The target was the flagellar protein FliT from Romboutsia lituseburensis DSM 797.

Target sequence: MNNCELYKSISVDILNLLESDNLEALEDLMSKREKILKEEEHNKEFKKTLINEGILDIDLNIKDLLSKNIEKVKEEIREHKLSQKASSSYINIVNQKINIFNTKV

Starting antibody Fv, numbered sequentially along each chain: VH: EVQLVESGGGLVKPGGSLKLSCAASGFRFRTNWMSWVRQTPEKRLEWVATIYLSAKNTYYPDSVKGRFTISRDNAKNSLYLQMSSLRSEDTAMYYCAREVLGKKPGEDEFYWGQGTSVTVSS VL: EIVLTQSPALMAASPGEKVTITCSVSLSDDSYTMFWYQQKSETSPKPWIYGASNLASGVPVRFSGSGSGTSYSLTISSMEAEDAATYYCQQKYNGYLTFGGGTKLEIK

The two are predicted to dock like this:
């Protein structure tokens, strides 16, 4: 499988993973894509082929879905901090200190 | 079952407007590129518009640019074609076409609906 | 502007004959690829060949596609009555689609 085929295949796989919220394999696929880009950085035919196949639109949607996932994680962190603040009032202080001792999410 | 069902065709006078719809089912609509293609009474196939996953990423031939607008509603699994300033040469059967993304370059496949008829006549 | 020219516009073949339909492209580019459709009366065009040489689902193995650059062909190794139809070629460049004028294939 040549690098054009592999790059498109990986990009479609990433799009499908982001649509299904299955992020386990995402970093590996992103790294493989970056490696191909470095190998082909001076190859005009590689870029031309993928642009004709609409890779720029696929890339834009990958970036959009990634941004939405990042904002979702940031919102969950904010809600966790607000929950910590509310529950550290009286009844939940002890449980929070035990359960959130190292919250790095 | 994969289905593409066009609607909204009809008879319209020159200079008029018409909005076509395509209802999609049986596949992930939002991850498919969509196009409108028409077939003239002379049986020529003519591309009309394409819309990518990004609803702002649209393409038109010069013959319809500025008169036709393709759009999509991913929540309703629906594709649209707003036509204005219609001319007699716009008379055709209008098909909704789904482009299934292939994993390799050149391996995309296009699937067509049943079509909806548009007649532009005085 | 890319122009697809199909040849011939009309032809007839007897059962068992080899049929070749050609599609010429006005601009050469190895990044472009060819699609073929079969259309019978009163129906929408059906995907027939994609990626220049891959048969769509349900297409008989007597069909094949070939070519690159500016010249592509669809071949029927042995004509059957059910193959009488109009065949269209198509190319895609980014979001732009271009169709050939069609080849009407009749059975003798």
């Amino acid at each position: 499988m040549n690098n054009c085929e592999l790059y498109k295949s990986i990009s479609v796989d990433i799009l499908n993973l982001l649509e299904s919220d299955n992020l386990e394999a995402l970093e590996d696929l992103m790294s493989k894509r970056e490696k191909i880009l470095k190998e082909e950085e001076h190859n005009k035919e590689f870029k031309k082929t993928l642009i004709n196949e609409g890779i720029l639109d696929i890339d834009l949607n990958i970036k959009d879905l990634l941004s939405k996932n990042i904002e979702k994680v940031k919102e969950e962190i904010r809600e966790h901090k607000l929950s910590q603040k509310a529950s550290s009032s009286y009844i939940n202080i002890v449980n929070q200190k035990i359960n959130i001792f190292n919250t790095k999410v | 079952e994969v289905q593409l069902v066009e609607s909204g065709g009809g008879l319209v006078k020159p200079g008029g407007s018409l909005k076509l719809s395509c209802a999609a089912s049986g596949f992930r609509f939002r991850t498919n590129w969509m196009s409108w293609v028409r077939q003239t009474p002379e049986k020529r196939l003519e591309w009309v518009a394409t819309i990518y996953l990004s609803a702002k990423n649209t393409y038109y031939p010069d013959s319809v640019k500025g008169r036709f607008t393709i759009s999509r509603d991913n929540a309703k699994n629906s594709l649209y074609l707003q036509m204005s300033s219609l001319r007699s040469e716009d008379t055709a059967m209008y098909y909704c076409a789904r482009e299934v993304l292939g994993k390799k370059p050149g391996e995309d496949e296009f699937y067509w609906g049943q079509g909806t008829s548009v007649t532009v006549s005085s | 502007e890319i122009v697809l020219t199909q040849s011939p516009a009309l032809m007839a073949a007897s059962p068992g004959e080899k049929v070749t339909i050609t599609c010429s492209v006005s601009l050469s580019d190895d990044s472009y690829t060819m699609f073929w459709y079969q259309q019978k009366s009163e129906t929408s065009p059906k995907p027939w060949i994609y990626g220049a040489s891959n048969l769509a689902s349900g297409v008989p193995v007597r069909f094949s596609g070939s070519g690159s650059g500016t010249s592509y062909s669809l071949t029927i190794s042995s004509m059957e009555a059910e193959d009488a139809a109009t065949y269209y070629c198509q190319q895609k460049y980014n979001g732009y689609l271009t169709f050939g004028g069609g080849t009407k294939l009749e059975i003798k």

All structures and binding effects here are model predictions, and experiments might show otherwise.

The first variant combined light S31R and light Y93L. In the starting design, which served as the reference, S31 in CDR-L1 lay against target T49 and hydrogen-bonded through its backbone to target N52, while Y93 in CDR-L3 rested on N52. For binding, the pair was predicted to be neutral, and the reference stood. The arginine only grazed target N52 and E53, and the leucine made no lasting contact. Heavy R30 gained a contact with target L65, which may have offset these losses.

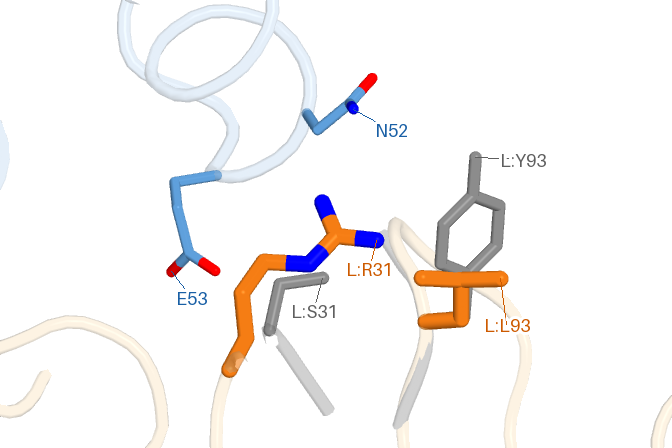
Light S31R and Y93L near target N52 and E53, with the old binder laid onto the new pose, old side chains in gray, new ones in orange and target residues in blue. Each close-up shows one of several predicted models, with close polar atoms joined by dashes; the description keeps to bonds found in a majority of the models.

Heavy K103D was paired with light K92Y. K103 in CDR-H3 formed a salt bridge with target D13 and a backbone hydrogen bond with target S9, whereas light K92 just brushed target N52 and E53. The variant's affinity was estimated to be far lower than that of the reference. It could not be placed reliably on the target. An aspartate facing D13 would turn attraction into repulsion, although the tyrosine may also have contributed.

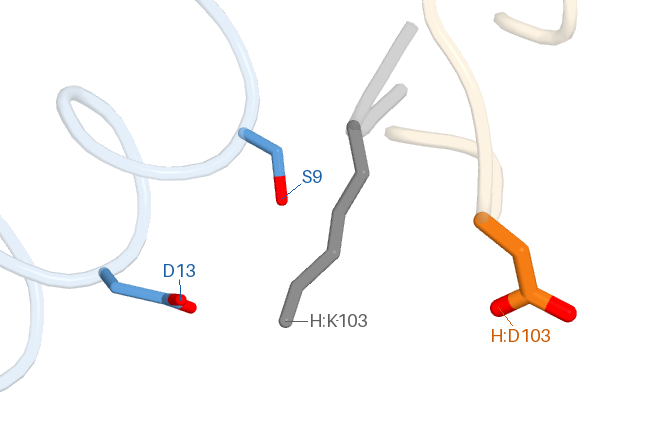
Heavy K103D with target S9 and D13, the variant laid onto the earlier design's pose.

Heavy L53G and P105K came next. L53 in CDR-H2 touched target D57 and N61, its backbone bonding to D57, and P105 in CDR-H3 sat against target E5, K8 and E53. Predicted recognition of the target was poorer, and the pose was uncertain. Glycine removes a packing side chain, and losing proline frees the backbone, so either loop may have loosened.

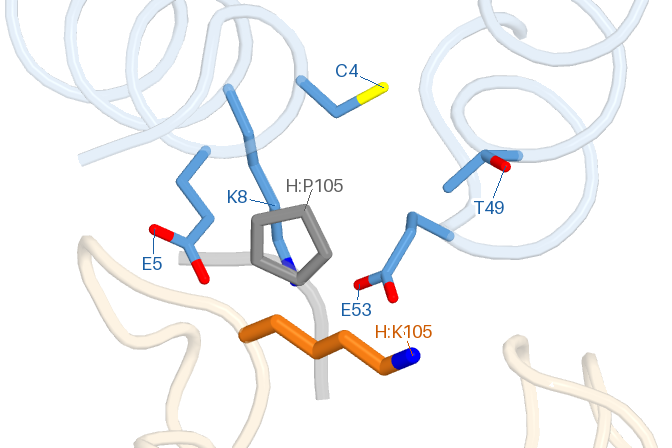
Heavy P105K with target C4, E5, K8, T49 and E53.

Heavy G102Q and K103E altered neighbors in CDR-H3, where the glycine backbone bonded to target K8 and the lysine paired with target D13. Together they were predicted to be detrimental to binding. No dependable pose emerged. A second acid at 103 had now accompanied a loss, consistent with repulsion from D13, though glutamine might also have crowded the loop.

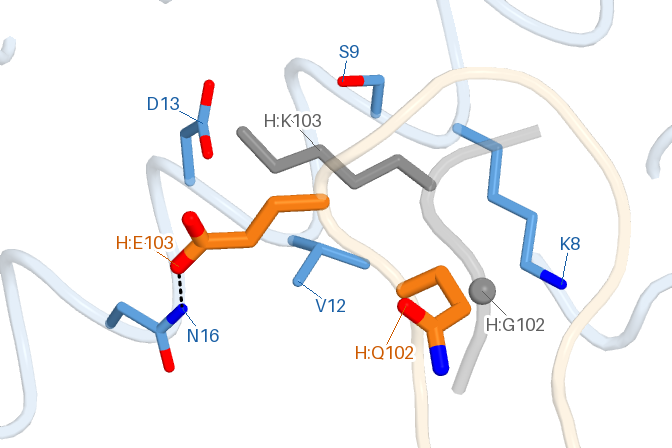
Heavy G102Q and K103E with target K8, S9, V12, D13 and N16.

Heavy S54T and light S31N replaced serines whose backbones bonded to target D57 and N52, respectively. Affinity was estimated to be lower than that of the reference. The binding geometry was too uncertain to interpret. Since light position 31 had accepted arginine in another pairing, the branched threonine in CDR-H2 was a plausible but unproven cause.

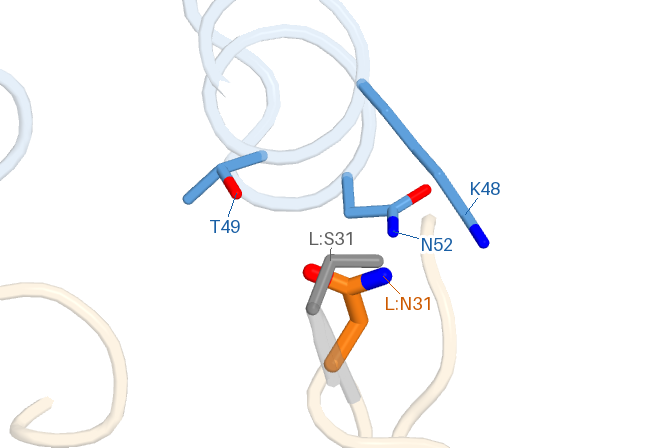
Light S31N with target K48, T49 and N52.

Heavy R28N was combined with heavy K103R. R28 in CDR-H1 only skimmed target N16 and E19, while K103 engaged target S9 and D13. Recognition was predicted to be better, and this variant became the reference. N28 remained at the fringe, near E19. R103 kept the lysine's contacts and added a hydrogen bond to S9. The guanidinium group, with the same charge and more hydrogen-bond donors, was the likelier source of the gain, though it was not tested alone.

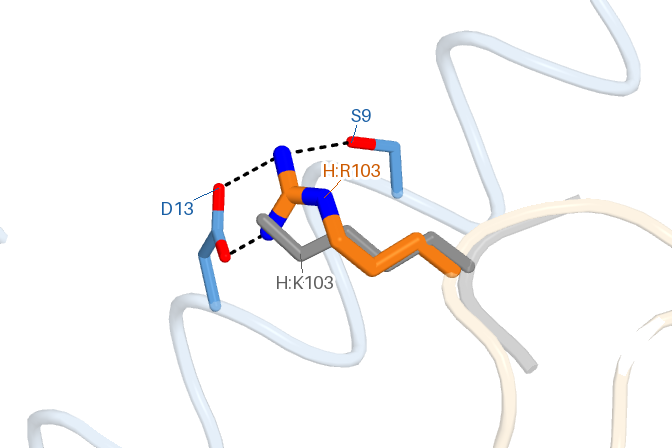
Heavy K103R with target S9 and D13.

The next variant carried heavy K104Y and light Y93L. In the new reference, K104 lay against target E5 with its backbone bonded to target K8, and Y93 both touched and hydrogen-bonded to target N52. The modelled effect on binding was detrimental. Y104 spread over target M1, E5 and S9 without the bond to K8. L93 scarcely reached N52, and light N94 lost its backbone bond to that residue. Y93L had been tolerated earlier, so suspicion fell on removing a positive charge beside E5.

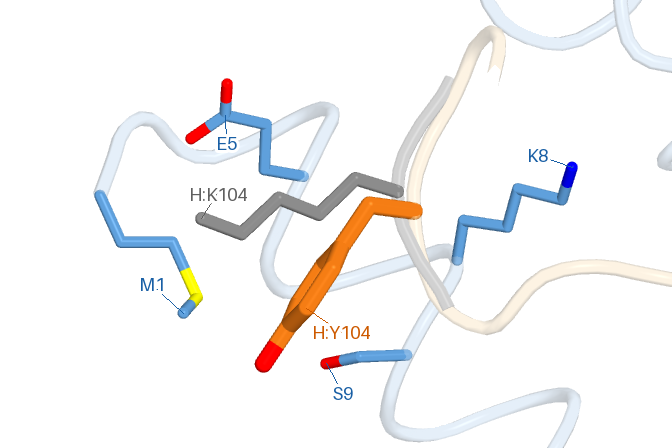
Heavy K104Y with target M1, E5, K8 and S9.

Heavy N28G was tried with light N94F. N28 was marginally in contact with target E19, and N94 in CDR-L3 shared a backbone hydrogen bond with target N52. Estimated affinity stayed close to that of the reference, which was retained. G28 had no stable contact, and F94 exchanged the hydrogen bond for packing on target I51 and N52. Heavy W33 left target I58 and light Y93 stopped packing on N52, while heavy R30 settled on E19. Gains and losses apparently balanced.

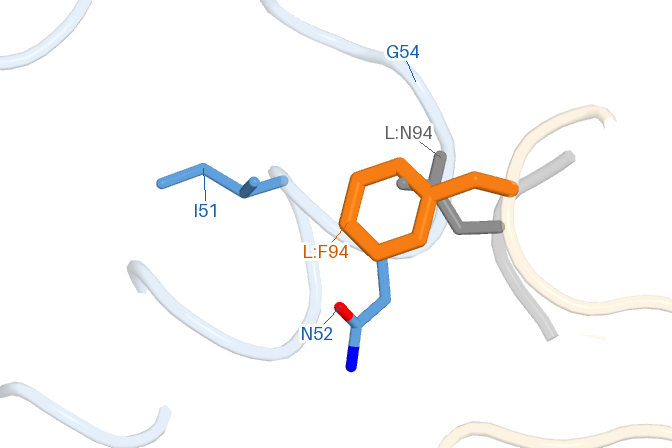
Light N94F with target I51, N52 and G54.

Heavy S54F and N57R enlarged two CDR-H2 residues that hydrogen-bonded to target D57, the serine through its backbone. The variant was predicted to recognize the target less well. F54 preserved the backbone bond, but the arginine hardly met the aspartate despite its opposite charge, and heavy R103 lost its added bond to target S9. The larger side chains probably fitted poorly around D57.

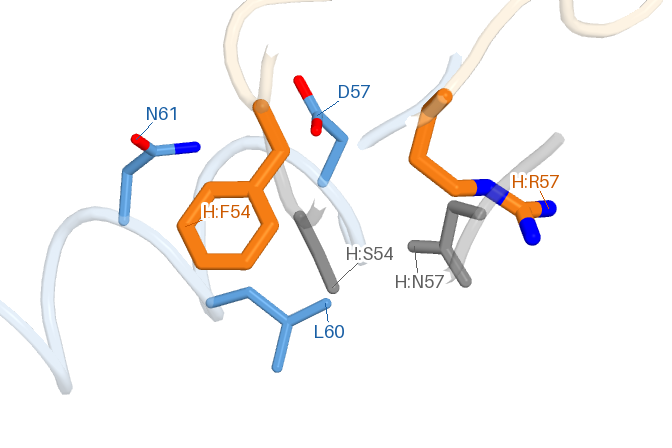
Heavy S54F and N57R with target D57, L60 and N61.

Heavy Y52K and L53I changed adjacent CDR-H2 residues that lay against target D57, with L53 also reaching target N61. For binding, this was predicted to be highly detrimental. No trustworthy pose was obtained. Lysine lacks the flat packing face of tyrosine, and isoleucine branches closer to the backbone than leucine, so either could have disturbed the fit.

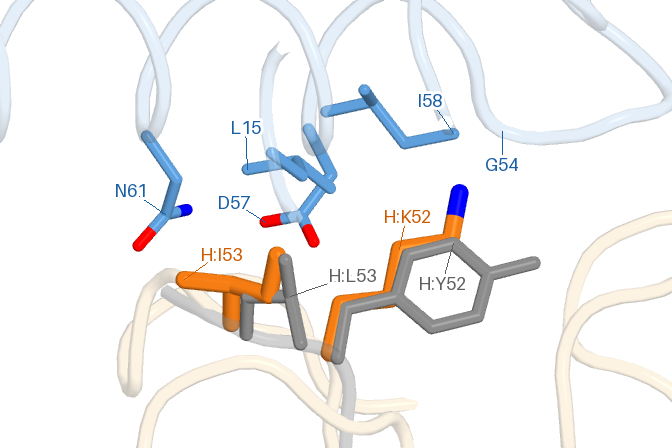
Heavy Y52K and L53I with target L15, G54, D57, I58 and N61, the variant laid onto the earlier design's pose.

Heavy Y52R and N57D addressed the same site, where the tyrosine packed against target D57 and the asparagine hydrogen-bonded to it. Affinity was estimated to fall below that of the reference. R52 still lay against target D57, but the new aspartate put a like charge beside it, a likely penalty. Heavy L53 gained contact with target I58, while backbone bonds from heavy K104 to target K8 and from light N94 to target N52 disappeared.

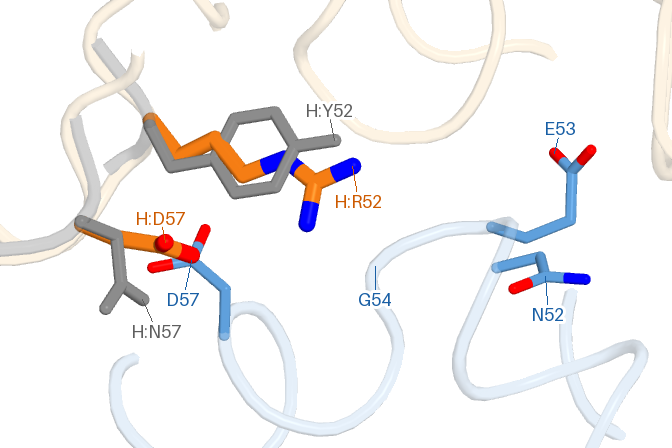
Heavy Y52R and N57D with target N52, E53, G54 and D57.

Heavy N57Q and light Y93Q put glutamine in place of residues that hydrogen-bonded to target D57 and N52, respectively. Predicted recognition was intact, and the reference was unchanged. Each glutamine made only glancing contact with its partner, suggesting that neither original hydrogen bond was essential.

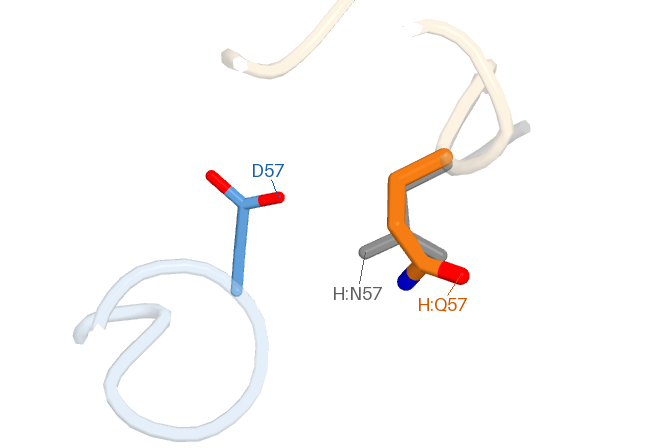
Heavy N57Q with target D57.

Heavy M34F was paired with heavy N57S. M34 in CDR-H1 had no persistent contact with the target, whereas N57 bonded to target D57. The replacements were predicted to benefit binding, and both passed into the reference. Serine kept the hydrogen bond with a shorter side chain, and F34 stayed off the target. The contacts did not explain the gain. A closer fit of CDR-H2 or firmer support beneath CDR-H1 was possible.

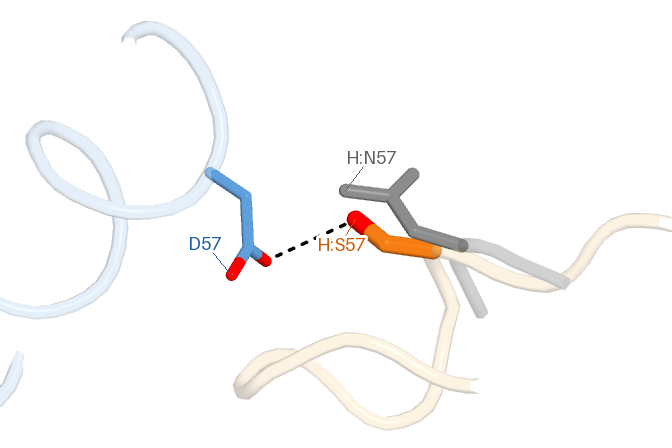
Heavy N57S with target D57.

Heavy R30W and Y52R replaced a CDR-H1 arginine that lightly touched target E19 and the tyrosine lying on target D57. The variant's estimated affinity was lower than that of the reference. W30 packed on target L65, heavy L101 met target I58, and R52 formed a salt bridge with D57. However, heavy W33, L53 and S54 all lost their hydrogen bonds to that aspartate. The salt bridge seemed a poor exchange for this network, and every variant with a basic residue at 52 had fared worse.

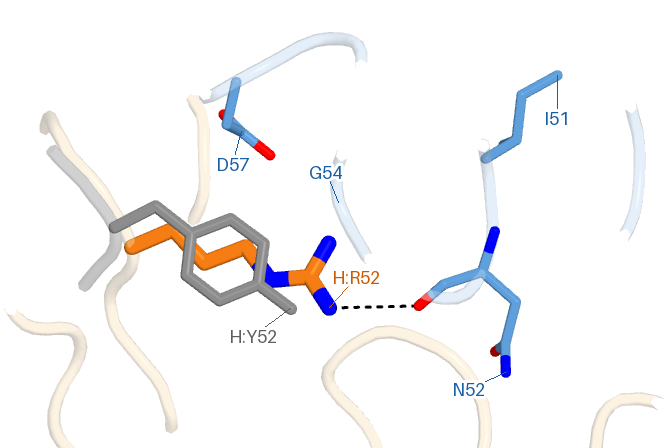
Heavy Y52R with target I51, N52, G54 and D57.

Heavy W33H was combined with heavy E109R. W33 in CDR-H1 covered target E53, G54 and I58 and bonded to target D57, while E109 in CDR-H3 had no regular partner on the target. Recognition was predicted to improve, making this variant the reference. The pose shifted. H33 kept the bond to D57 without the tryptophan's packing, and R109 formed salt bridges with target E5 and E53, despite the nearby positive charge of target K8. Heavy N28 now bonded to target N16, heavy T31 moved from target E19 to L15, and heavy G102 released K8. Reversing the charge near these glutamates plausibly helped, and the smaller histidine may have allowed the shift.

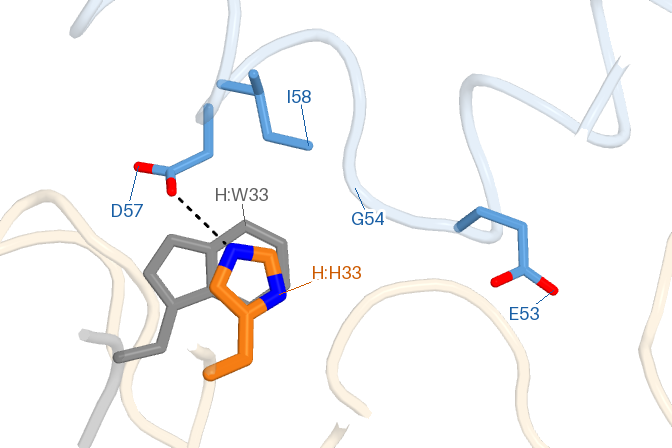
Heavy W33H with target E53, G54, D57 and I58.

Light D30G and Y96P involved a CDR-L1 aspartate at the edge of target E45 and a CDR-L3 tyrosine with no sustained target contact. Their predicted effect on binding was severely detrimental. G30 only brushed target K48 and N52, and P96 stayed clear, yet the pose moved. Heavy H33 switched from target D57 to N61, and heavy N28 and T31 lost target N16 and L15. Glycine and proline both alter backbone preferences, so reshaped light-chain loops may have displaced the whole Fv.

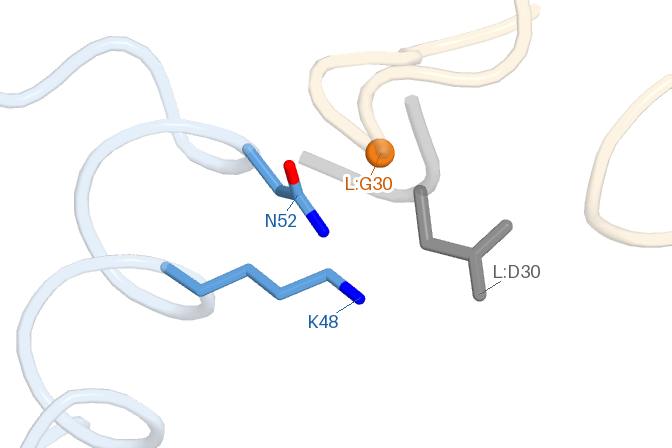
Light D30G with target K48 and N52, the old binder laid onto the new pose.

Heavy R103K and R109E restored two starting residues. In the reference, R103 now formed a salt bridge with target E5, and R109 with both E5 and E53. Affinity was estimated to be far below that of the reference. K103 merely lay against target S9, and E109 made no steady contact. Heavy G102 and K104 regained backbone bonds to target K8, but heavy N28 and H33 lost their bonds to target N16 and D57. The arginines appeared to anchor the shifted pose, though their separate shares were unresolved.

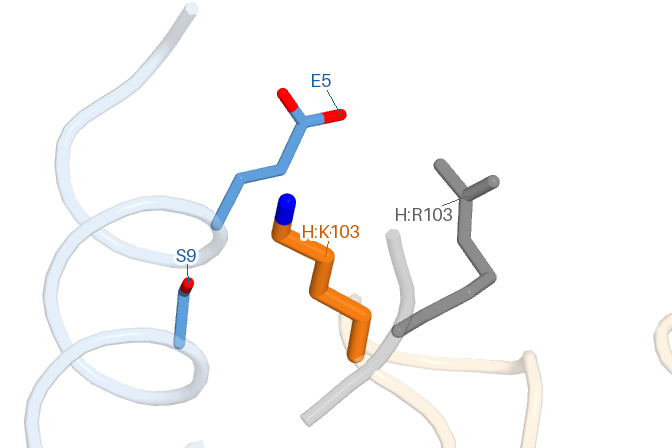
Heavy R103K with target E5 and S9.

Heavy F34M and K56I changed positions in CDR-H1 and CDR-H2 that had no stable contact with the target. Predicted recognition was much poorer. Neither new residue engaged the target either, but heavy H33 lost its hydrogen bond to target D57 while heavy S54 gained one. F34 may have held its neighbor H33 in place, in keeping with the earlier gain that included M34F, although K56I could equally have been responsible.

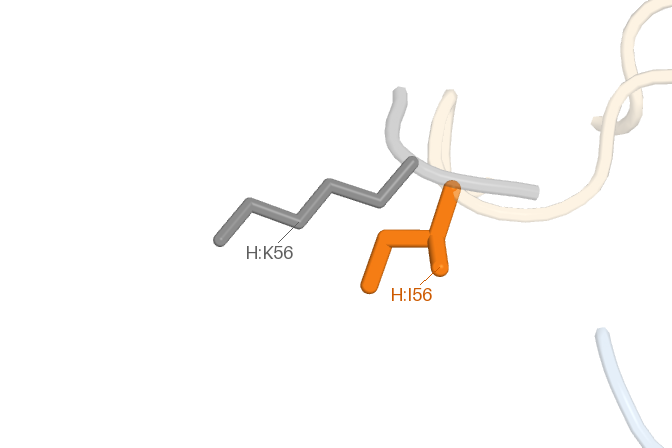
Heavy K56I, with no target residue close enough to be drawn.

The best design carried heavy R28N, W33H, M34F, N57S, K103R and E109R, with the light chain unchanged. It had a confidently modelled interface and was predicted to bind far better than the starting design.

Final sequence: VH: EVQLVESGGGLVKPGGSLKLSCAASGFNFRTNHFSWVRQTPEKRLEWVATIYLSAKSTYYPDSVKGRFTISRDNAKNSLYLQMSSLRSEDTAMYYCAREVLGRKPGEDRFYWGQGTSVTVSS VL: EIVLTQSPALMAASPGEKVTITCSVSLSDDSYTMFWYQQKSETSPKPWIYGASNLASGVPVRFSGSGSGTSYSLTISSMEAEDAATYYCQQKYNGYLTFGGGTKLEIK

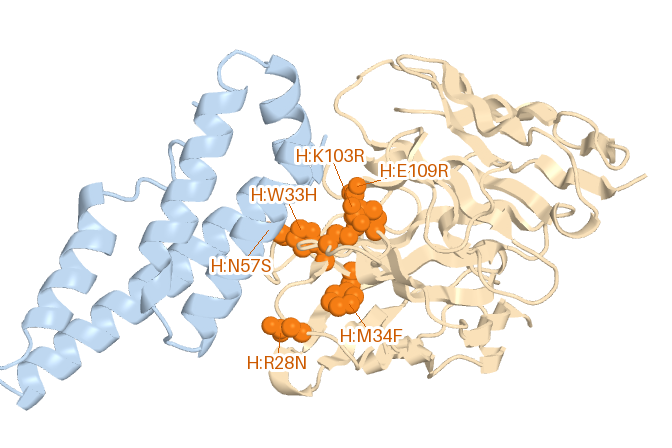
The whole final complex, with the target in pale blue, the binder in pale orange and side chains that differ from the start as orange spheres.

Overall, the predictions favored positive charge in CDR-H3 against the target's acidic helical surface: arginine at heavy 103 and 109 for target E5 and E53, and lysine at heavy 104, which ended up engaging target S9 and D13. Target D57 was best served by neutral hydrogen-bond donors, namely heavy H33, S57 and the backbones of L53 and S54. Heavy Y52 packed alongside it, heavy L53 and L101 covered target I58, and phenylalanine at heavy 34 possibly gave indirect support. The light chain held target N52 through S31, Y32, K92 and N94, and target K48 through D29. Light positions 93 and 94 tolerated some change.

Because replacements came in pairs, the warnings remained inferences. The predictions disfavored acids at heavy 57, 103 and 109, basic residues in place of heavy Y52, larger side chains at heavy 54, and the glycine and proline exchanges tried at heavy 53, 102 and 105 and light 30 and 96. They favored keeping the shape of these loops and the hydrogen-bond network around target D57, even over a new salt bridge to that residue.